Engineering an antibody Fv against NrdH-redoxin

A glutamine on a short helix of the target, NrdH-redoxin from Tumebacillus, reaches into the heavy chain of the starting antibody, where it meets an aromatic ring and hydroxyl side chains. The heavy chain covers much of this helix, while the light chain spans its beginning and the neighboring strands.

The target sequence is: MKPFQITLYTKDGCTLCEKVKPILARVGQTYPLQVEEFDITTDQAVYAKYWDKIPVLAIDGEEAFVSKIAEHWLRRYLEEKKQTRAD

The starting Fv is: VH: QVQLVQSGAEVKKPGSSVKVSCKASGGSFSQSFYSWVRQAPGQGLEYLGWIFPEKDATKYNEKFKGRVTITADKSTSTAYMELSSLRSEDTAVYYCARTDIDYEYPDELEEYWGQGTMVTVSS VL: DVVMTQSPLSLPVTLGQPASISCRSSQSLLFYNGVNFLYWFQQRPGQSPRRLIYKASNRDSGVPDRFSGSGSGTDFTLKISRVEAEDVGVYYCMQSRYGPPTFGQGTKLEIK

Co-folded model of the target and the binder:
């Protein structure tokens, strides 16, 4: 199965963002994930867009979760996407 | 019309500090990013950090390990960069830059540069 | 830090001829949304830097259309289709995908 492309928008000192990382690690044992992080402080346009919204999780190009991410929400989202994927 | 005017050249001894000012005119001071970039003589550009005064938010290049402090004074529309514990390798032209973000079109950035401030560190 | 490597470092060009400057990054600057976090700056002699190109290929306001940016991932190019006397200066690429933002070492364009 093709990995889900996961982007975590984050910054240093974001405690809610740090709570998302273990969730991604656990879910990655069940679903193939390719995870990358974007430190929003590196680009001023990205910072202006997300400074009050992080953590933001984008999945296959969609902003799937904003500010709050629960493991069971993520698992349900991926299971539904797995059922509708063409491969 | 946006203009950025920086403070004048400075000669400093090793171990001292320098504070460079960048006075902005035009537009909304607090709703813009103010970045600091330096250029050692005959060398390239090096990023120091930025401030976004509206949120009082800052980001620093970790290379400087707390030697750099970037601040803003909204009442005078002035951004500041202070570099402490100066070394001879800190001799450079220090530039401020302002970036205006259009929140409807955030990829369309407008960027303005100050004239630069020469800081010379010599014993 | 992401290393940005430019070539050539010195570029003598005849007036009216094209010029091309290469920039390579040590890490991919391409993000999932198709955006490359790569910028080009010009610094004329005795002047402050000026941004020419944002997000690899977009010209800033007031930049002549003889300047164009291209490339993706780790390899990027700035082209000047017909060099004019006012184009003399040093050109820098910069990345903002990974902190801290980093610049290439510069390419000095001269008229020969």
């Amino acid at each position: 199965m093709k990995p889900f492309q996961i982007t975590l928008y984050t910054k240093d000192g974001c405690t809610l963002c740090e709570k998302v990382k273990p969730i991604l690690a656990r879910v990655g044992q069940t679903y193939p994930l390719q995870v990358e992080e974007f430190d929003i402080t590196t680009d001023q346009a990205v910072y202006a867009k997300y400074w009050d919204k992080i953590p933001v999780l984008a999945i296959d190009g969609e902003e799937a979760f904003v500010s709050k991410i629960a493991e069971h929400w993520l698992r349900r989202y991926l299971e539904e996407k797995k059922q509708t994927r063409a491969d | 019309q946006v203009q950025l005017v920086q403070s004048g050249a400075e000669v400093k001894k090793p171990g001292s500090s320098v504070k460079v000012s960048c006075k902005a005119s035009g537009g909304s001071f607090s709703q813009s990013f103010y970045s600091w970039v330096r250029q050692a003589p005959g060398q390239g550009l090096e990023y120091l950090g930025w401030i976004f005064p509206e949120k009082d938010a800052t980001k620093y290049n970790e290379k400087f390990k707390g030697r750099v402090t970037i601040t803003a004074d909204k009442s005078t529309s002035t951004a500041y960069m202070e570099l402490s514990s100066l070394r001879s390798e800190d001799t450079a032209v220090y530039y401020c830059a302002r970036t205006d973000i259009d929140y409807e079109y955030p990829d369309e950035l407008e960027e303005y540069w100050g004239q630069g401030t020469m800081v010379t560190v010599s014993s | 830090d992401v290393v940005m490597t430019q070539s050539p470092l010195s570029l003598p060009v005849t007036l009216g001829q094209p010029a091309s400057i290469s920039c390579r990054s040590s890490q991919s600057l391409l993000f999932y949304n198709g955006v490359n976090f790569l910028y080009w700056f010009q610094q004329r002699p005795g002047q402050s830097p000026r941004r020419l190109i944002y997000k690899a290929s977009n010209r800033d306001s007031g930049v002549p259309d003889r300047f164009s940016g291209s490339g993706s991932g780790t390899d990027f190019t700035l082209k000047i289709s017909r060099v004019e006397a006012e184009d003399v200066g040093v050109y820098y690429c910069m990345q903002s995908r990974y902190g801290p933002p980093t610049f290439g070492q510069g390419t000095k364009l001269e008229i020969k």

Residues are numbered sequentially along each chain, not by an antibody convention. All structures and changes in binding described here come from computation, not experiment. Each trial modifies the template, meaning the best design so far.

The first trial, light-chain p.Tyr32Arg, is predicted to be neutral. The tyrosine, in CDR-L1, lies against target Thr7 and Gly61 and hydrogen-bonds to Tyr9. Arginine instead forms a salt bridge with target Glu36 and bonds to the backbone of Ile6 and Gln34, apparently an even exchange. The template is unchanged.

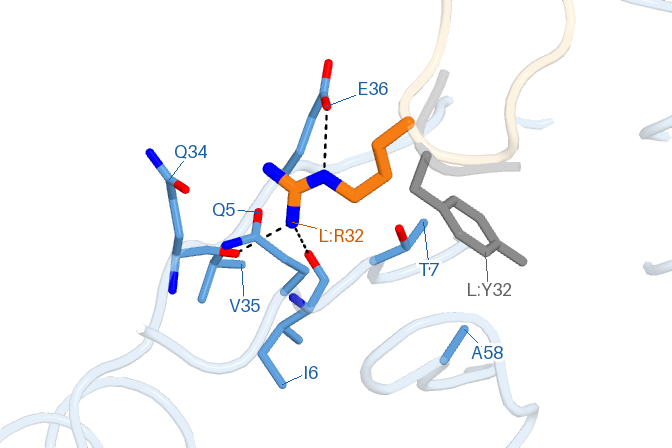
Light-chain p.Tyr32Arg is shown near target Ile6, Gln34 and Glu36, with the old side chain gray, the new one orange and target residues blue. These views use one predicted model apiece and draw its polar contacts as dashes; the text follows the consensus of the predictions, so the two can differ.

With light-chain p.Tyr32Phe, predicted affinity stays about level. Lacking a hydroxyl, the ring gives up the bond to target Tyr9 and settles against Gln5, Ile6, Gln34 and Glu36, which may compensate. The template keeps tyrosine.

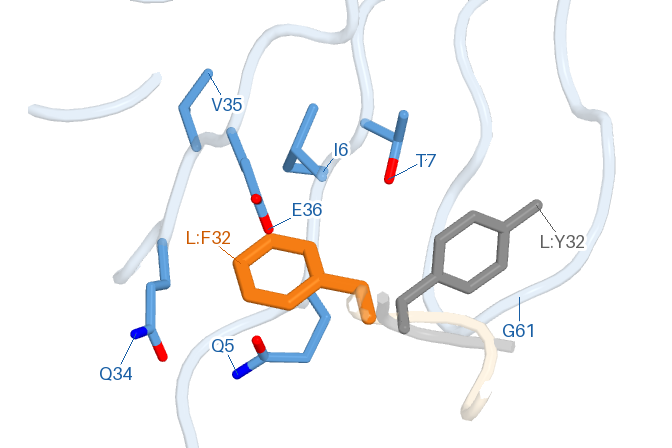
Light-chain p.Tyr32Phe appears with target Gln5, Ile6, Gln34 and Glu36.

Heavy-chain p.Phe52Leu is computed to be favorable. Phenylalanine at this CDR-H2 position only grazes target Tyr47, whereas leucine rests against it. The smaller, branched side chain probably fits more easily beside the helix. This variant becomes the template.

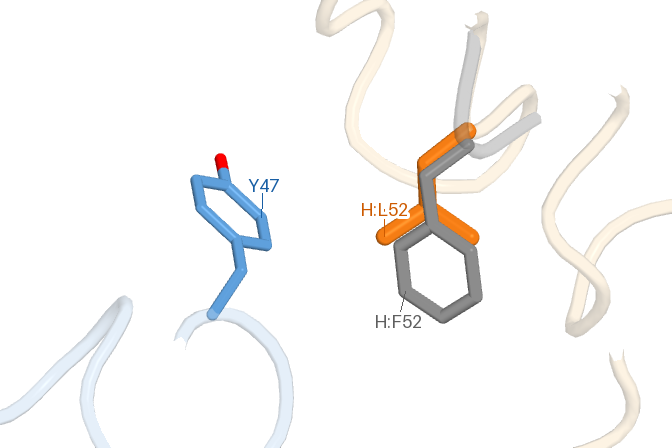
Heavy-chain p.Phe52Leu is drawn beside target Tyr47.

Light-chain p.Phe37Tyr makes little difference to the score and is not retained. Either ring, projecting from CDR-L1, contacts target Phe38, Asp43 and Val46, and the added hydroxyl finds no partner on the target.

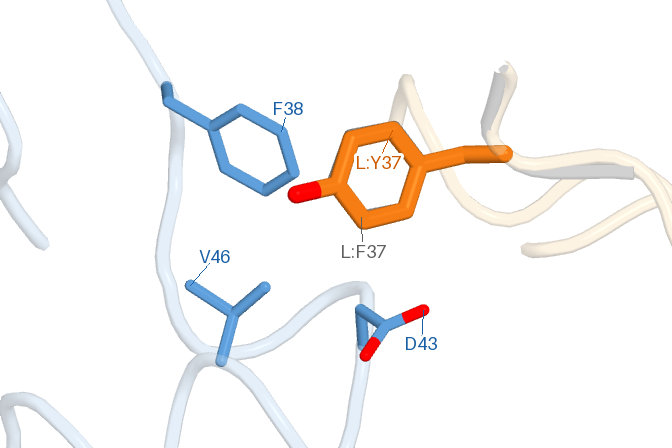
Light-chain p.Phe37Tyr is shown with target Phe38, Asp43 and Val46.

The pair heavy-chain p.Ala57Tyr/light-chain p.Tyr32His is predicted to be deleterious. The new CDR-H2 tyrosine bonds to the backbone of target Thr41 and meets Gln44 and Tyr47. However, the antibody shifts: light-chain residue 32 leaves target Gln5, Asp60 and Gly61, its partners in this template, for Ala64, and light-chain Arg97 loses its bond to the backbone of target Glu37. The displacement may outweigh the added contacts, and neither replacement is kept.

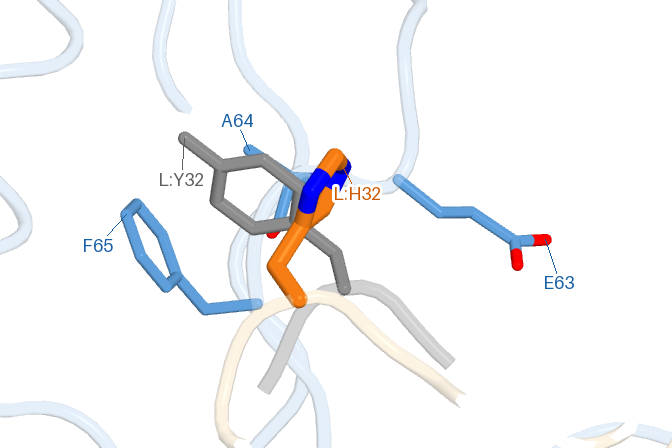
Light-chain p.Tyr32His is shown near target Glu63, Ala64 and Phe65, with the old binder superposed on the new pose.

Predicted affinity falls sharply with heavy-chain p.Phe33Val/p.Ile101Val. In the template, Phe33 of CDR-H1 lies against target Gln44 and Tyr47, while Ile101 of CDR-H3 scarcely reaches target Ala48. The variant cannot be placed reliably on the target and is discarded. Loss of the ring is a plausible cause, although the two effects are not separated.

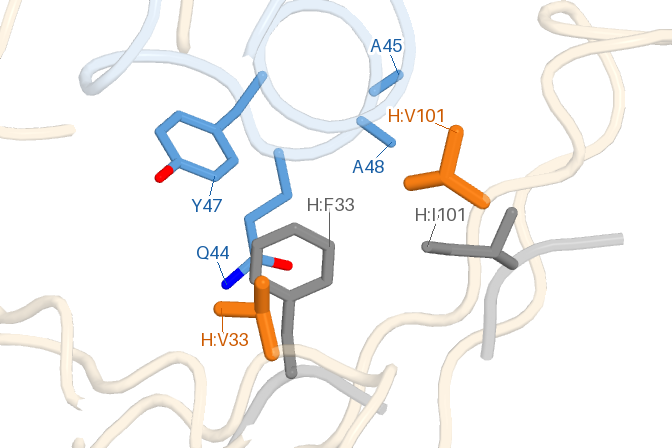
Heavy-chain p.Phe33Val/p.Ile101Val is overlaid on the earlier pose, beside target Gln44, Ala45, Tyr47 and Ala48.

Heavy-chain p.Leu52Trp scores much like the template. Tryptophan keeps the contact with target Tyr47 and extends to Ala48 and Trp51, while heavy-chain Ala57 and Ile101 also gain contacts with the helix. Why this broader coverage brings no predicted benefit is unclear. Leucine stays.

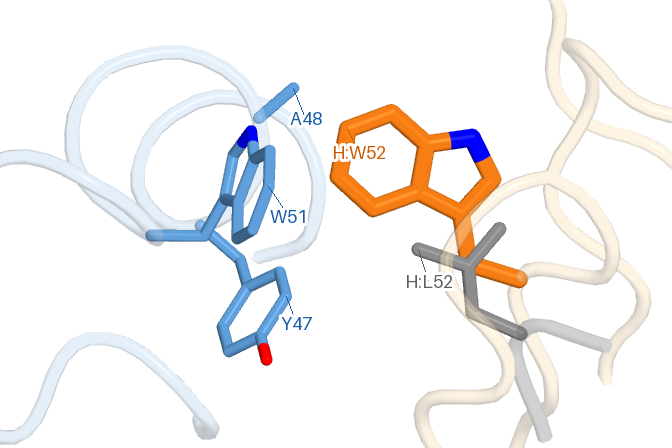
Heavy-chain p.Leu52Trp appears with target Tyr47, Ala48 and Trp51.

Light-chain p.Ser96Glu is computed to be unfavorable. The CDR-L3 serine hydrogen-bonds to target Asp43 and, through its backbone, to Thr42. Glutamate forfeits both bonds and brings a negative charge close to the aspartate, so repulsion probably adds to the cost. The replacement is dropped.

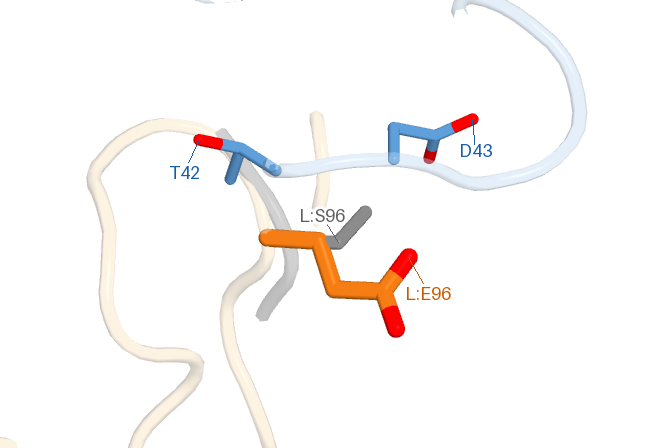
Light-chain p.Ser96Glu is drawn with target Thr42 and Asp43.

For light-chain p.Tyr32Ile/p.Tyr39Phe, the prediction is neutral. Isoleucine retains contact with target Gln5 but not Asp60 or Gly61, and phenylalanine cannot make the tyrosine's hydrogen bond to target Asp43. Both CDR-L1 hydroxyls therefore seem dispensable here. The template stands.

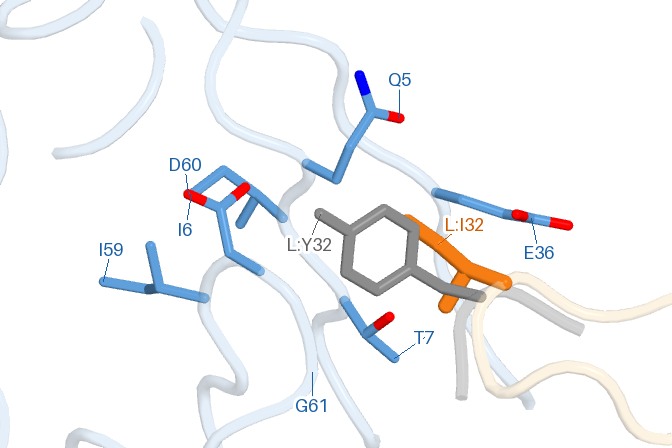
Light-chain p.Tyr32Ile is shown near target Gln5, Asp60 and Gly61.

With heavy-chain p.Asp107Ile/light-chain p.Ser96Thr, predicted affinity rises. Threonine preserves the serine's bonds to target Thr42 and Asp43 while adding a methyl group. In CDR-H3, an aspartate with no lasting target contact gives way to an isoleucine that brushes target Ala45, and elsewhere heavy-chain Ala57 closes against target Tyr47. A more constrained hydroxyl or less negative charge near an acidic surface could explain the gain. Both replacements enter the template.

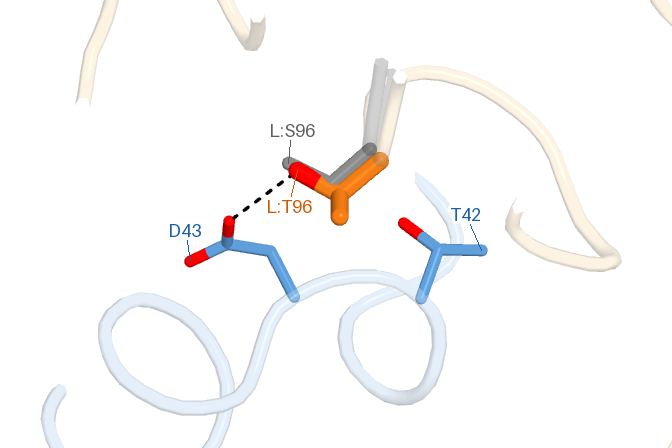
Light-chain p.Ser96Thr is drawn with target Thr42 and Asp43.

Light-chain p.Phe31Leu/p.Tyr32Phe is far superior by the score. Leucine covers the same strand residues as the ring it replaces, target Thr7, Tyr9, Glu36 and Phe38. Its neighbor moves from target Thr7, Tyr9, Ala58 and Gly61 to Gln5, Ile6, Gln34 and Glu36, and its backbone now bonds to Glu36. Since p.Tyr32Phe alone is neutral in the starting design, leucine may let the loop seat more closely, but it is never tested alone. The pair is carried forward.

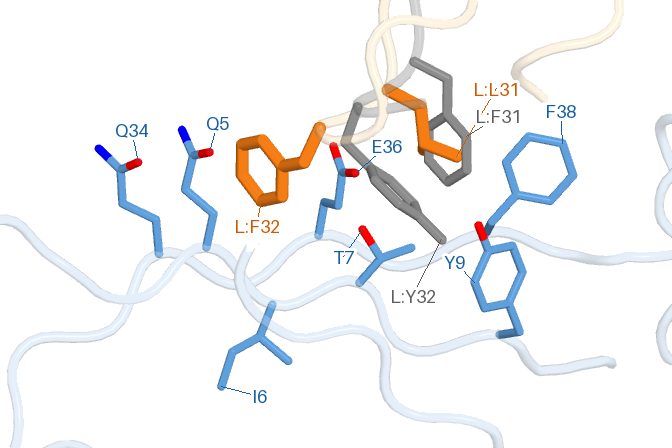
Light-chain p.Phe31Leu/p.Tyr32Phe appears with target Gln5, Thr7, Tyr9, Gln34, Glu36 and Phe38.

Heavy-chain p.Phe33Asn/p.Tyr103Phe is predicted to be strongly deleterious. The template's Phe33 spans target Gln44, Tyr47 and Ala48, and Tyr103 of CDR-H3 also meets that alanine. No dependable arrangement emerges for the variant, so its contacts are unknown and it is set aside. Suspicion again falls on the missing CDR-H1 ring, though the lost hydroxyl may contribute.

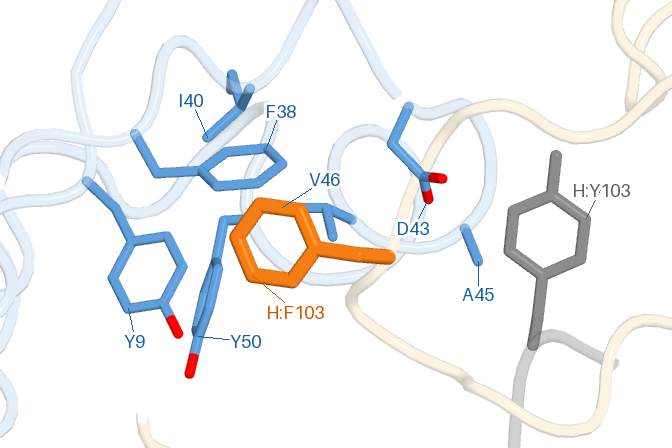
Heavy-chain p.Tyr103Phe is overlaid on the earlier pose, with target Phe38, Asp43, Ala45, Val46 and Tyr50.

Light-chain p.Leu31Ile/p.Phe37Gln is inferior by the score. Isoleucine keeps only target Phe38, losing Thr7, Tyr9 and Glu36. Glutamine gains a hydrogen bond to target Asp43 but no longer reaches Val46. The polar bond apparently fails to repay the lost packing, and the template is retained.

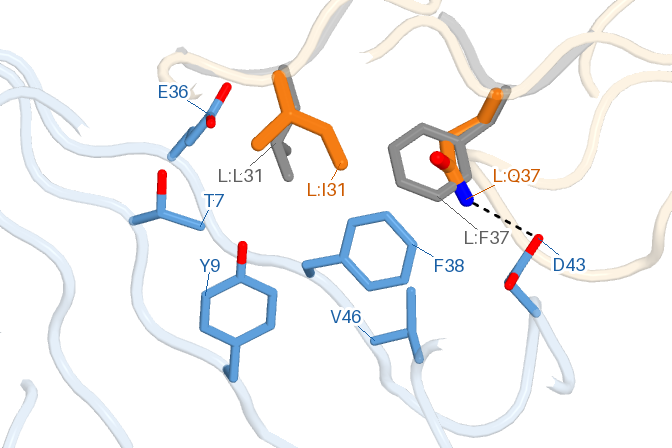
Light-chain p.Leu31Ile/p.Phe37Gln is shown with target Thr7, Tyr9, Glu36, Phe38, Asp43 and Val46.

Combining heavy-chain p.Thr99Gly/light-chain p.Phe32Ala is computed to be highly unfavorable. The CDR-H3 threonine's bond to target Gln44 disappears, as does the phenylalanine's hold on the strands, and neither small residue makes a persistent contact. The antibody shifts, and heavy-chain framework Tyr47 also loses its bond to target Gln44. Trimming both chains probably removes too much support, and the pair is rejected.

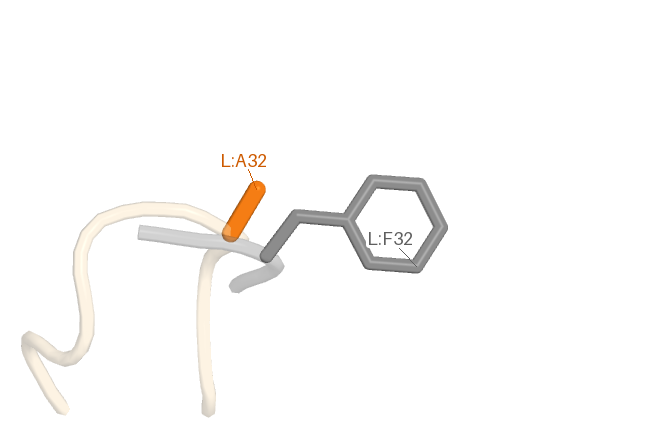
Light-chain p.Phe32Ala is shown with the old binder superposed on the new pose and no target residue near enough to draw.

Heavy-chain p.Ser35Arg leaves predicted affinity essentially unchanged. Unlike the CDR-H1 serine, arginine makes no hydrogen bond to target Gln44, and heavy-chain Tyr47 and Thr99 lose theirs too. Meanwhile, heavy-chain Lys59 trades its bond to target Thr41 for a salt bridge with target Asp12. Either that bridge compensates or the bonds to the glutamine contribute less than their arrangement suggests. Serine remains.

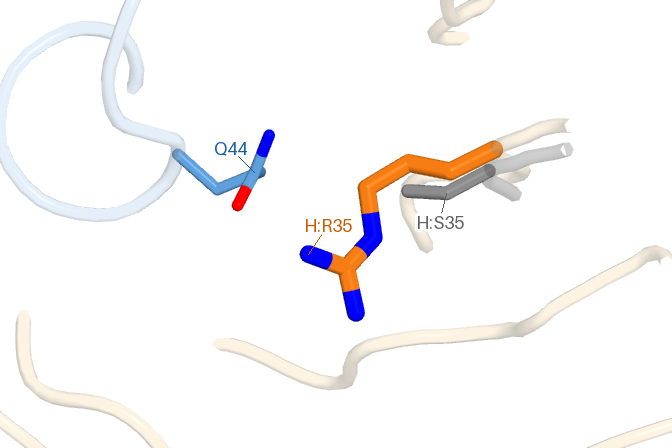
Heavy-chain p.Ser35Arg is drawn beside target Gln44.

Predicted affinity falls with heavy-chain p.Phe33Gln. Glutamine hydrogen-bonds to target Gln44 but abandons target Tyr47 and Ala48. Heavy-chain Tyr47 also loses its bond to Gln44, although heavy-chain Lys59 gains the bridge to target Asp12. This isolated replacement suggests that a ring across the helix is worth more than a polar contact, and it is not adopted.

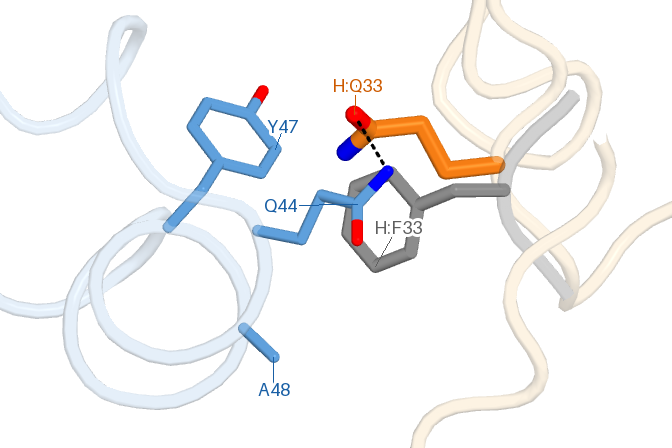
Heavy-chain p.Phe33Gln appears with target Gln44, Tyr47 and Ala48.

The best design overall carries heavy-chain p.Phe52Leu/p.Asp107Ile and light-chain p.Phe31Leu/p.Tyr32Phe/p.Ser96Thr. It is far superior to the starting Fv by the score, and its interface is predicted with confidence.

Its sequence is: VH: QVQLVQSGAEVKKPGSSVKVSCKASGGSFSQSFYSWVRQAPGQGLEYLGWILPEKDATKYNEKFKGRVTITADKSTSTAYMELSSLRSEDTAVYYCARTDIDYEYPIELEEYWGQGTMVTVSS VL: DVVMTQSPLSLPVTLGQPASISCRSSQSLLLFNGVNFLYWFQQRPGQSPRRLIYKASNRDSGVPDRFSGSGSGTDFTLKISRVEAEDVGVYYCMQTRYGPPTFGQGTKLEIK

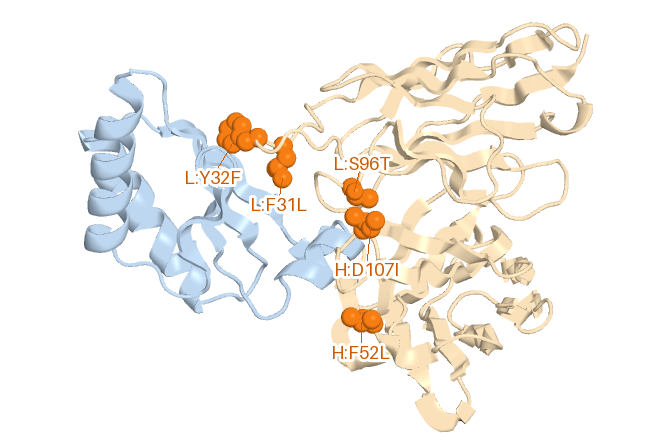
The final complex is shown with the target pale blue, the binder pale orange and side chains that differ from the start as orange spheres.

On the target helix, the predictions favor nonpolar cover for Gln44, Tyr47 and Ala48. This means keeping phenylalanine at heavy-chain 33, since every variant lacking it scores worse, and placing leucine or tryptophan at heavy-chain 52. The hydrogen bonds surrounding target Gln44 appear more negotiable. Heavy-chain Trp50 and Lys59 engage target Thr41, and light-chain Arg97 pairs with target Glu36, but alternatives at these positions are untested.

Over the target strands, the predictions favor light-chain Leu31 together with Phe32, plus an aromatic ring at light-chain 37 against target Phe38 and Val46. Beside target Asp43, they favor a small hydroxyl side chain at light-chain 96, with threonine scoring best in company with heavy-chain Ile107. They argue against placing a carboxylate at light-chain 96, exchanging broad packing for an isolated hydrogen bond, or shrinking heavy-chain 99 and light-chain 32 together.